# Mutating a minibinder against lumazine synthase

The target is 6,7-dimethyl-8-ribityllumazine synthase from Verrucomicrobiota: MSSAQPIRPRMVGKATFSFALVASQYNQEYVQGLVTHAHQELNELEPGCTATLVWAPGAFEIPLLAKLVAEKKKYNAILALGVVLQGATAHADLIGRAVTDSLQRISLEYSVPVINEVLLLQNEDQARQRCLELELNRGIEAARAAVSSARTVREIVSKL

The starting design is an 88-residue minibinder: NEEERRRRRRLLEEIIRLARRLMREYGELDLRDLRKLLRRAERIRRRNDVDNEEELENIYENVKFLGELYKVMYERLRRRRRRRRRRR

This is the structural model for those sequences.
């Protein structure tokens, strides 16, 4: 007697994207806007993605936390989100350069896209425009860059 | 199989419990995104349609994400209220 028919192969799940948002607590009203808009746009572009939110005490600490996140090797892109208002001008530029250099080094060291949206903004009007309003929203732009970069890395790695 | 369905139903109940707890704890905040997630989970429960594990996991991760966001937003709101009371 014939004991079995072939079992139809099951499709085992598709790979989804995972993102990490590392966000500064300074100027939190505007950073909350960046986080909210980035999160919504990530879900629009990649339904089914997951996102993890990590709060940094300030923009200067973002690279350390981004490094810890990258070391987990589970995220397809990291979004660094912050707002520095240039009213305390001498230190704002220094913070921006240090953060940018550190995030680029982390991206190369761990082979993971790091999207830098630690914004150096002149005033609260600009912060409102870039963080809260839709037309020129840097959180939305960060999400689009993160998805584009994650897709590109995955495609390239699969071919190498 | 039946064991995996039971696990997914337990996950669904945890999602709903967590979302409702966040609604209670952070009721002073703008909770529109959380309400949407809760309504999605409640619809799944009403239809007893827990077969889509990816959807359940997506809802759960988004509820946890919002919980982390609300925690910080709520502490900021409390600090501002304490400063205003001291100035009076």
């Amino acid at each position: 007697m014939s004991s079995a028919q072939p079992i139809r192969p099951r499709m085992v799940g598709k790979a989804t994207f995972s993102f990490a948002l590392v966000a500064s607590q300074y100027n939190q009203e505007y950073v909350q806007g960046l986080v909210t808009h980035a999160h919504q746009e990530l879900n629009e572009l990649e339904p089914g993605c997951t996102a993890t939110l990590v709060w940094a005490p300030g923009a200067f600490e973002i690279p350390l936390l981004a490094k810890l996140v990258a070391e987990k090797k589970k995220y397809n892109a990291i979004l660094a989100l912050g707002v520095v208002l240039q009213g305390a001008t001498a230190h704002a530029d220094l913070i921006g350069r240090a953060v940018t250099d550190s995030l680029q080094r982390i991206s190369l060291e761990y082979s993971v896209p790091v999207i830098n949206e630690v914004l150096l903004l002149q005033n609260e009007d600009q912060a409102r425009q870039r963080c809260l309003e839709l037309e020129l929203n840097r959180g939305i732009e960060a999400a689009r860059a993160a998805v584009s970069s994650a897709r590109t890395v995955r495609e390239i790695v699969s071919k190498l | 199989n039946e064991e995996e369905r039971r696990r997914r139903r337990r996950l669904l109940e945890e999602i709903i419990r967590l979302a409702r707890r966040l609604m209670r704890e952070y009721g002073e905040l703008d909770l529109r995104d959380l309400r949407k997630l809760l309504r999605r989970a409640e619809r799944i429960r009403r239809r007893n349609d827990v077969d889509n594990e990816e959807e359940l996991e997506n809802i759960y991760e988004n509820v946890k994400f919002l919980g982390e966001l609300y925690k910080v937003m709520y502490e900021r709101l409390r600090r501002r209220r304490r400063r205003r009371r001291r100035r009076r």

The target site spans helix residues Q28, E29, Q32, V35, T36, H39, Q40 and N43, strand residues L21, T50, A51, T52, L53 and W55, and loop residues K14, T16, G48 and C49. All structures and binding effects here are computed, not measured.

Each mutant is made from and compared with the incumbent, the best design so far. Every mutation is in the binder.

## Mutant 1: R76K

Problem: What follows from R76K, in helix 3?

Solution: Predicted affinity is about the same, so the starting design stays. Arginine packs against target E29 and forms a salt bridge with it, whereas the shorter lysine only grazes target Q28 and E29. The bridge appears dispensable.

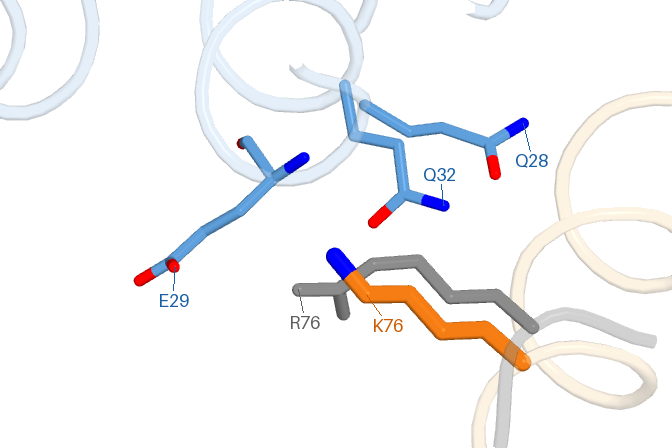
R76K near target Q28, E29 and Q32, with the old side chain gray, the new one orange and target residues blue. Dashes in these pictures mark polar contacts in a single prediction; a bond that most other predictions lack is treated as absent in the text.

## Mutant 2: F65S and R76K

Problem: What if R76K comes with F65S, also in helix 3?

Solution: Predicted affinity is far lower, and no reliable pose emerges. The incumbent's F65 lies against target L21, V35, H39, A51, T52 and L53, a largely nonpolar patch that small, polar serine is ill suited to cover. Since R76K alone changes little, F65S is the likely cause.

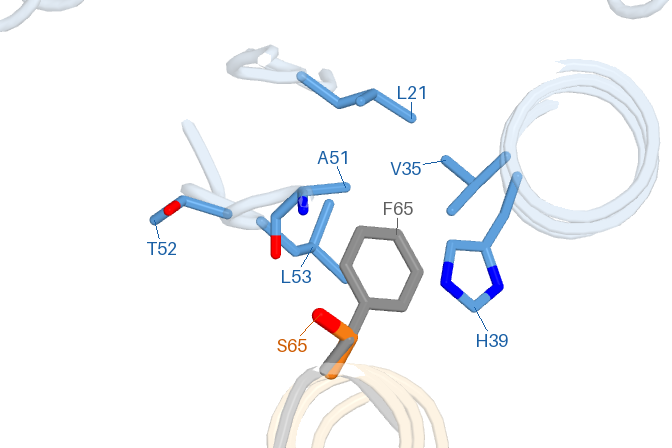
F65S, overlaid on the earlier pose, with target L21, V35, H39, A51, T52 and L53.

## Mutant 3: F65V

Problem: How does valine fare at binder position 65?

Solution: Predicted affinity is lower, with the binder's placement uncertain. Valine is hydrophobic but probably too short to replace the ring's broad packing.

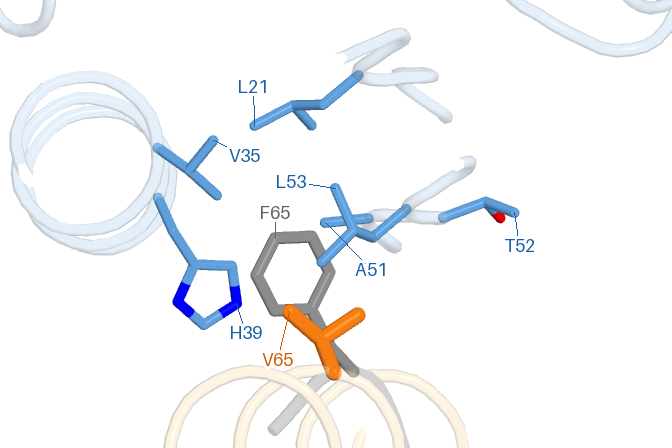
F65V with target L21, V35, H39, A51, T52 and L53.

## Mutant 4: F65Y

Problem: And tyrosine at the same position?

Solution: This mutant has far lower predicted affinity and no dependable pose. The ring remains, so the added hydroxyl may crowd the patch or be buried without a partner.

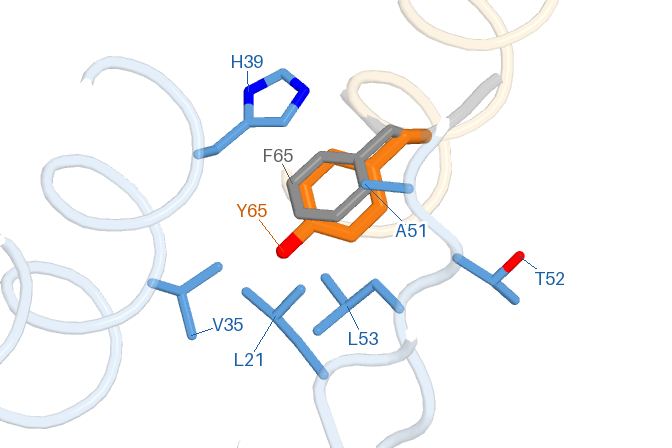
F65Y, overlaid on the earlier pose, with target L21, V35, H39, A51, T52 and L53.

## Mutant 5: D33M

Problem: What does D33M do in helix 2?

Solution: Predicted affinity barely moves, and the incumbent stands. Aspartate's hydrogen bond to target Q40 gives way to methionine packing on target H39, Q40 and N43, while binder K36 gains a salt bridge to target E44. The gains and loss may cancel.

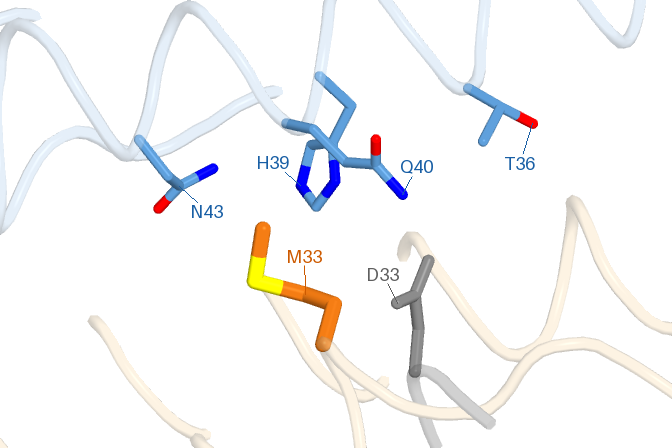
D33M with target T36, H39, Q40 and N43.

## Mutant 6: N58S and M73Q

Problem: How do N58S and M73Q act together in helix 3?

Solution: Predicted affinity is higher, making this the incumbent. Asparagine hydrogen-bonds to the backbone of target C49; the smaller serine bonds to the backbones of both G48 and C49 and packs on G48. Glutamine keeps methionine's packing on target Q32 and adds a hydrogen bond, and binder L69 now packs there too. Both mutations plausibly suit their polar partners, but neither can be credited separately.

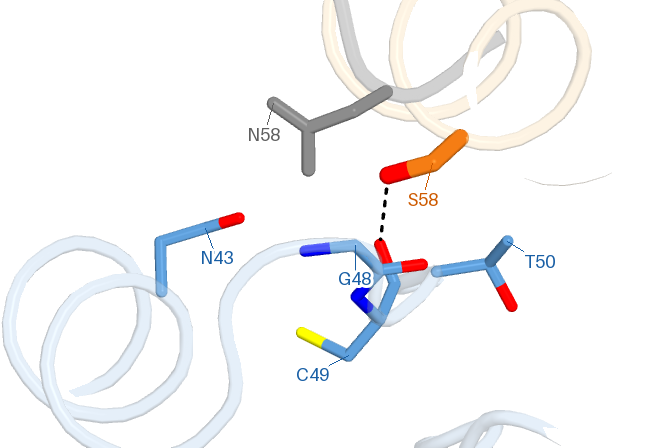
N58S with target N43, G48, C49 and T50.

## Mutant 7: E55Y

Problem: What comes of E55Y, in helix 3?

Solution: Predicted affinity is essentially unchanged, so the mutation is set aside. Glutamate has no steady contact, while tyrosine packs on target G48. Binder R80 gains a salt bridge to target E29, but binder N62 loses its hydrogen bond to target N43, perhaps offsetting the gains.

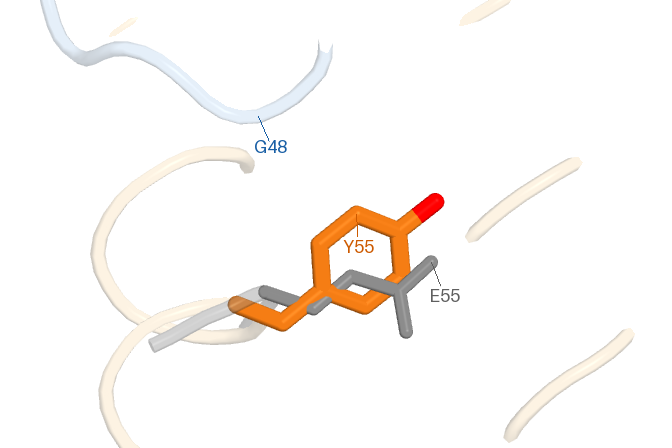
E55Y with target G48.

## Mutant 8: D51F and R76K

Problem: What happens when D51F, in a loop, accompanies R76K?

Solution: The pair gives lower predicted affinity. Binder position 51 has no steady contact either way, and lysine gives up arginine's packing on target Q28 and E29 and its salt bridge to E29. R76K is neutral in the starting design, so the cost may come from D51F or from the changed background.

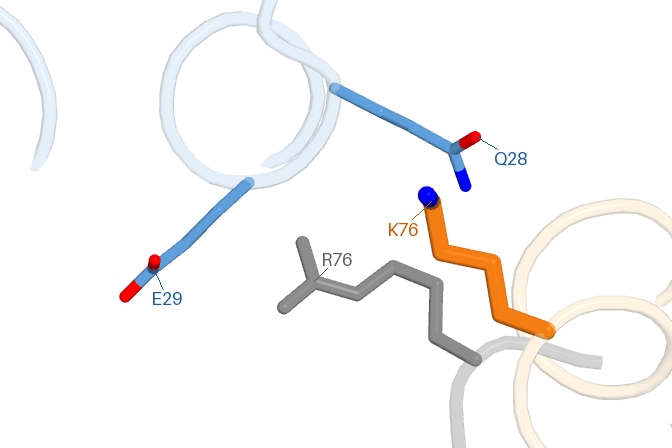
R76K with target Q28 and E29.

## Mutant 9: R47E

Problem: How does R47E, a charge reversal in helix 2, compare?

Solution: Predicted affinity stays level, and the incumbent remains. Neither side chain holds a steady target contact, which probably explains the indifference.

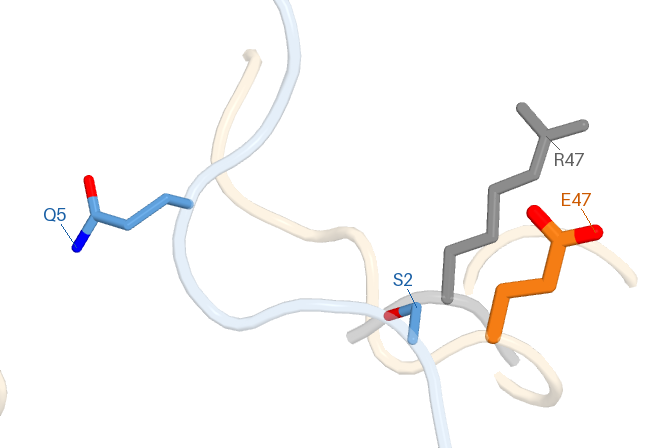
R47E with target S2 and Q5.

## Mutant 10: V72P

Problem: What is the effect of V72P, in helix 3?

Solution: Predicted affinity is higher, and the mutation is carried forward. Proline packs on target Q28 and W55, as valine does. Binder L69 gains a backbone hydrogen bond to target Q32, while binder R76 stops packing on target E29. Proline usually disturbs helices, but here it may free a backbone carbonyl to meet Q32.

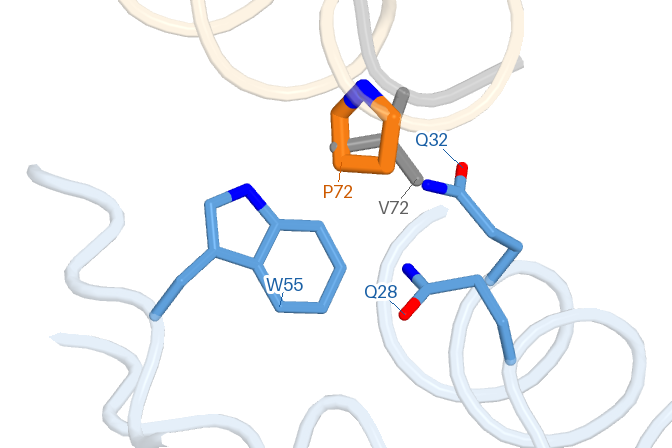
V72P with target Q28, Q32 and W55.

## Mutant 11: E57Q

Problem: What does E57Q change in helix 3?

Solution: There is no appreciable shift in predicted affinity, so it is not kept. Glutamate only brushes target T50 and glutamine makes no steady contact, suggesting the charge matters little.

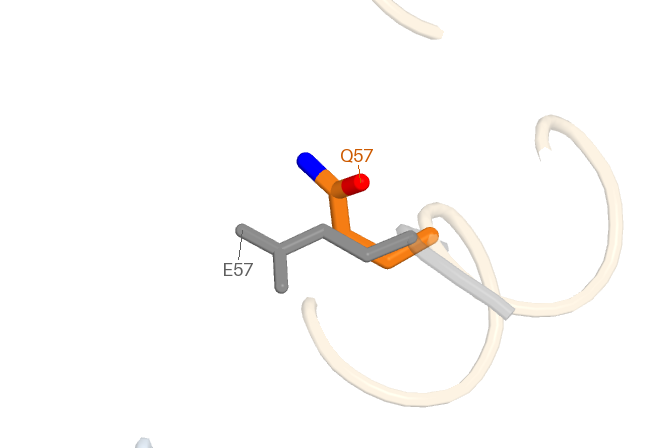
E57Q, with no target residue near enough to draw.

## Mutant 12: Q73F

Problem: How does Q73F fare in helix 3?

Solution: The result is lower predicted affinity. Phenylalanine packs on target Q28 and Q32 but cannot make glutamine's hydrogen bond to Q32. Binder L69 gains packing on target W55, while binder E61 loses it on target T50. A bulky ring may fit this polar spot poorly.

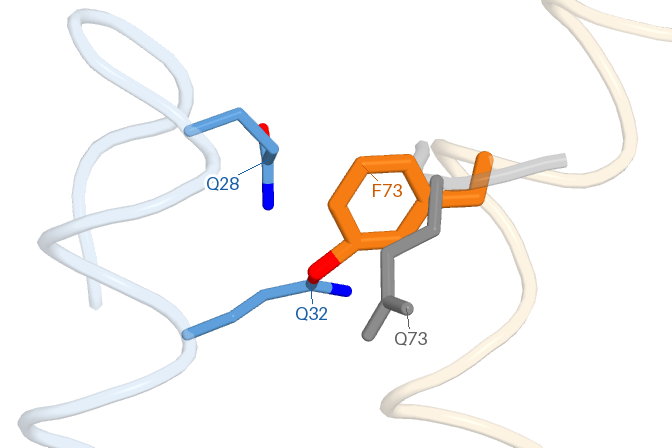
Q73F with target Q28 and Q32.

## Mutant 13: R76L

Problem: What about leucine at binder position 76?

Solution: Predicted affinity holds steady, as does the incumbent. Arginine by now only skims target E29, and leucine has no lasting contact, so there seems little to lose.

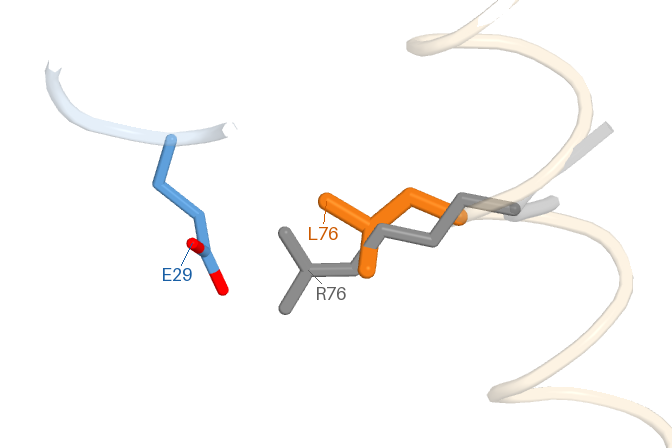
R76L with target E29.

## Mutant 14: E55Y

Problem: What does E55Y do in the incumbent carrying V72P?

Solution: Predicted affinity is higher, and this mutant takes over. Neither glutamate nor tyrosine contacts the target steadily, though binder N62 gains a hydrogen bond to the backbone of target C49. The effect seems indirect and, given mutant 7, dependent on background.

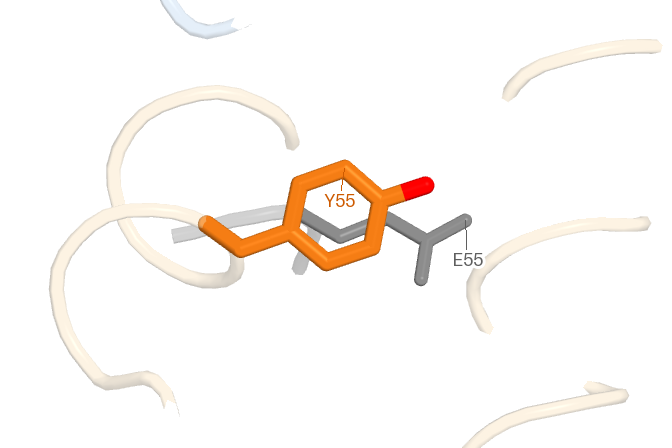
E55Y, with no target residue near enough to draw.

## Mutant 15: F65V

Problem: How does F65V fare in this background?

Solution: Predicted affinity is far lower. Valine packs on target H39, A51 and L53 but lacks phenylalanine's reach to L21, V35 and T52. Binder E68 loses its backbone hydrogen bond to target W55, and binder L69 its packing on target Q32 and L53; binder Y55 gains packing on target G48. The ring apparently helps seat its neighbours too.

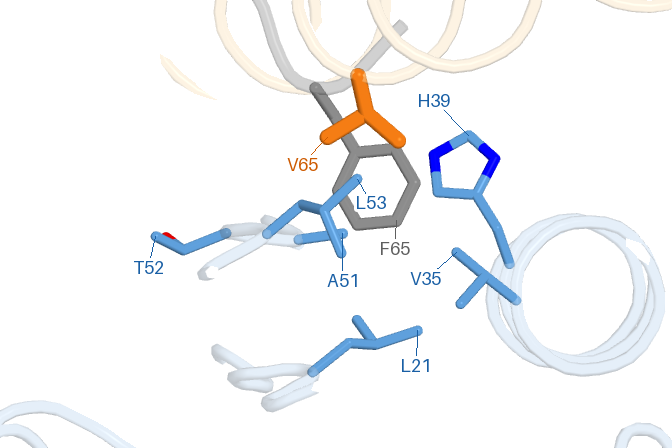
F65V with target L21, V35, H39, A51, T52 and L53.

## Mutant 16: L37F

Problem: What follows from L37F, in helix 2?

Solution: Higher predicted affinity makes this the incumbent. Leucine has no steady contact, whereas the larger phenylalanine packs on target H39. That contact may outweigh the accompanying loss of binder Q73's hydrogen bond to target Q32.

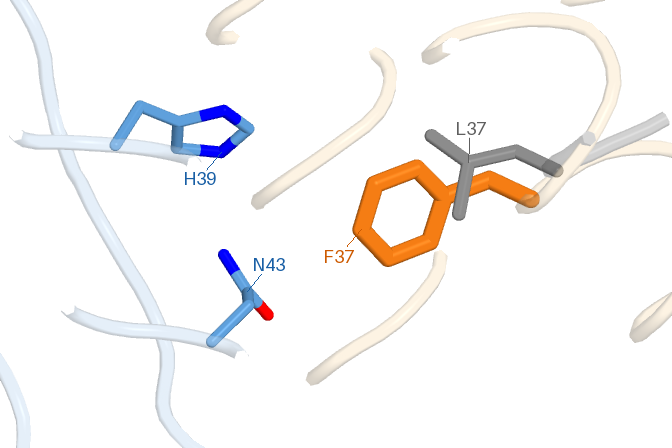
L37F with target H39 and N43.

## Mutant 17: S58T

Problem: What does S58T, an added methyl group in helix 3, do?

Solution: Predicted affinity is lower. Threonine keeps serine's packing and backbone hydrogen bond at target G48 but loses the bond to C49. It adds packing on target T50, and binder E54 gains a hydrogen bond to target T16. The methyl may hold the hydroxyl at a poorer angle to the loop.

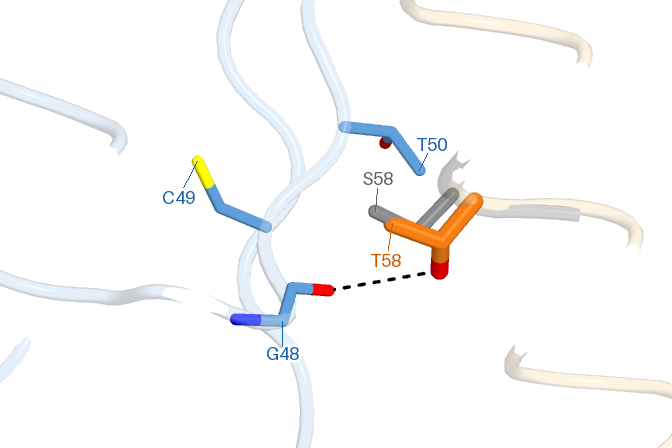
S58T with target G48, C49 and T50.

## What the target wants

The best design is mutant 16, which carries L37F, E55Y, N58S, V72P and M73Q. Its modelled interface is confident, and its predicted affinity is far higher than the starting design's.

Its sequence is: NEEERRRRRRLLEEIIRLARRLMREYGELDLRDLRKFLRRAERIRRRNDVDNEEYLESIYENVKFLGELYKPQYERLRRRRRRRRRRR

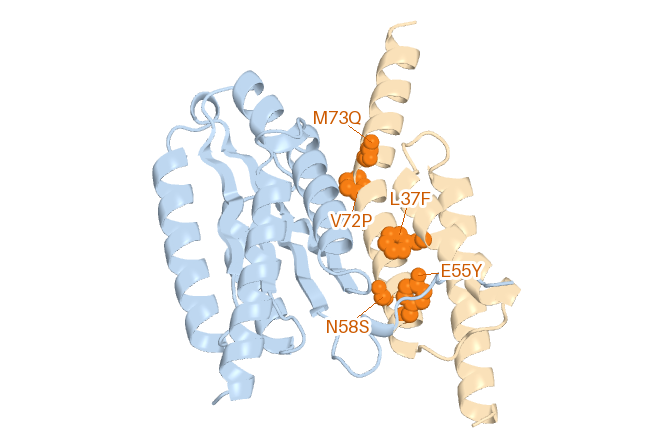
The final complex, with the target pale blue, the binder pale orange and side chains that differ from the start as orange spheres.

The predictions favor phenylalanine at binder position 65, over the patch around target L21, V35 and L53. Binder E68, L69 and P72 extend the packing toward target W55, and binder F37 and L66 lie against target H39.

Around this core, they favor polar partners: binder S58 for the backbone of target G48 and C49, binder N62 for target H39, N43 and C49, and binder Q73 over phenylalanine beside target Q32. Binder Y55 helps only in the later background, and binder positions 33, 47, 57 and 76 tolerate the single mutations tried.

The choices to avoid, by these predictions, are serine, valine or tyrosine at binder position 65, threonine at 58, phenylalanine at 73, and D51F combined with R76K.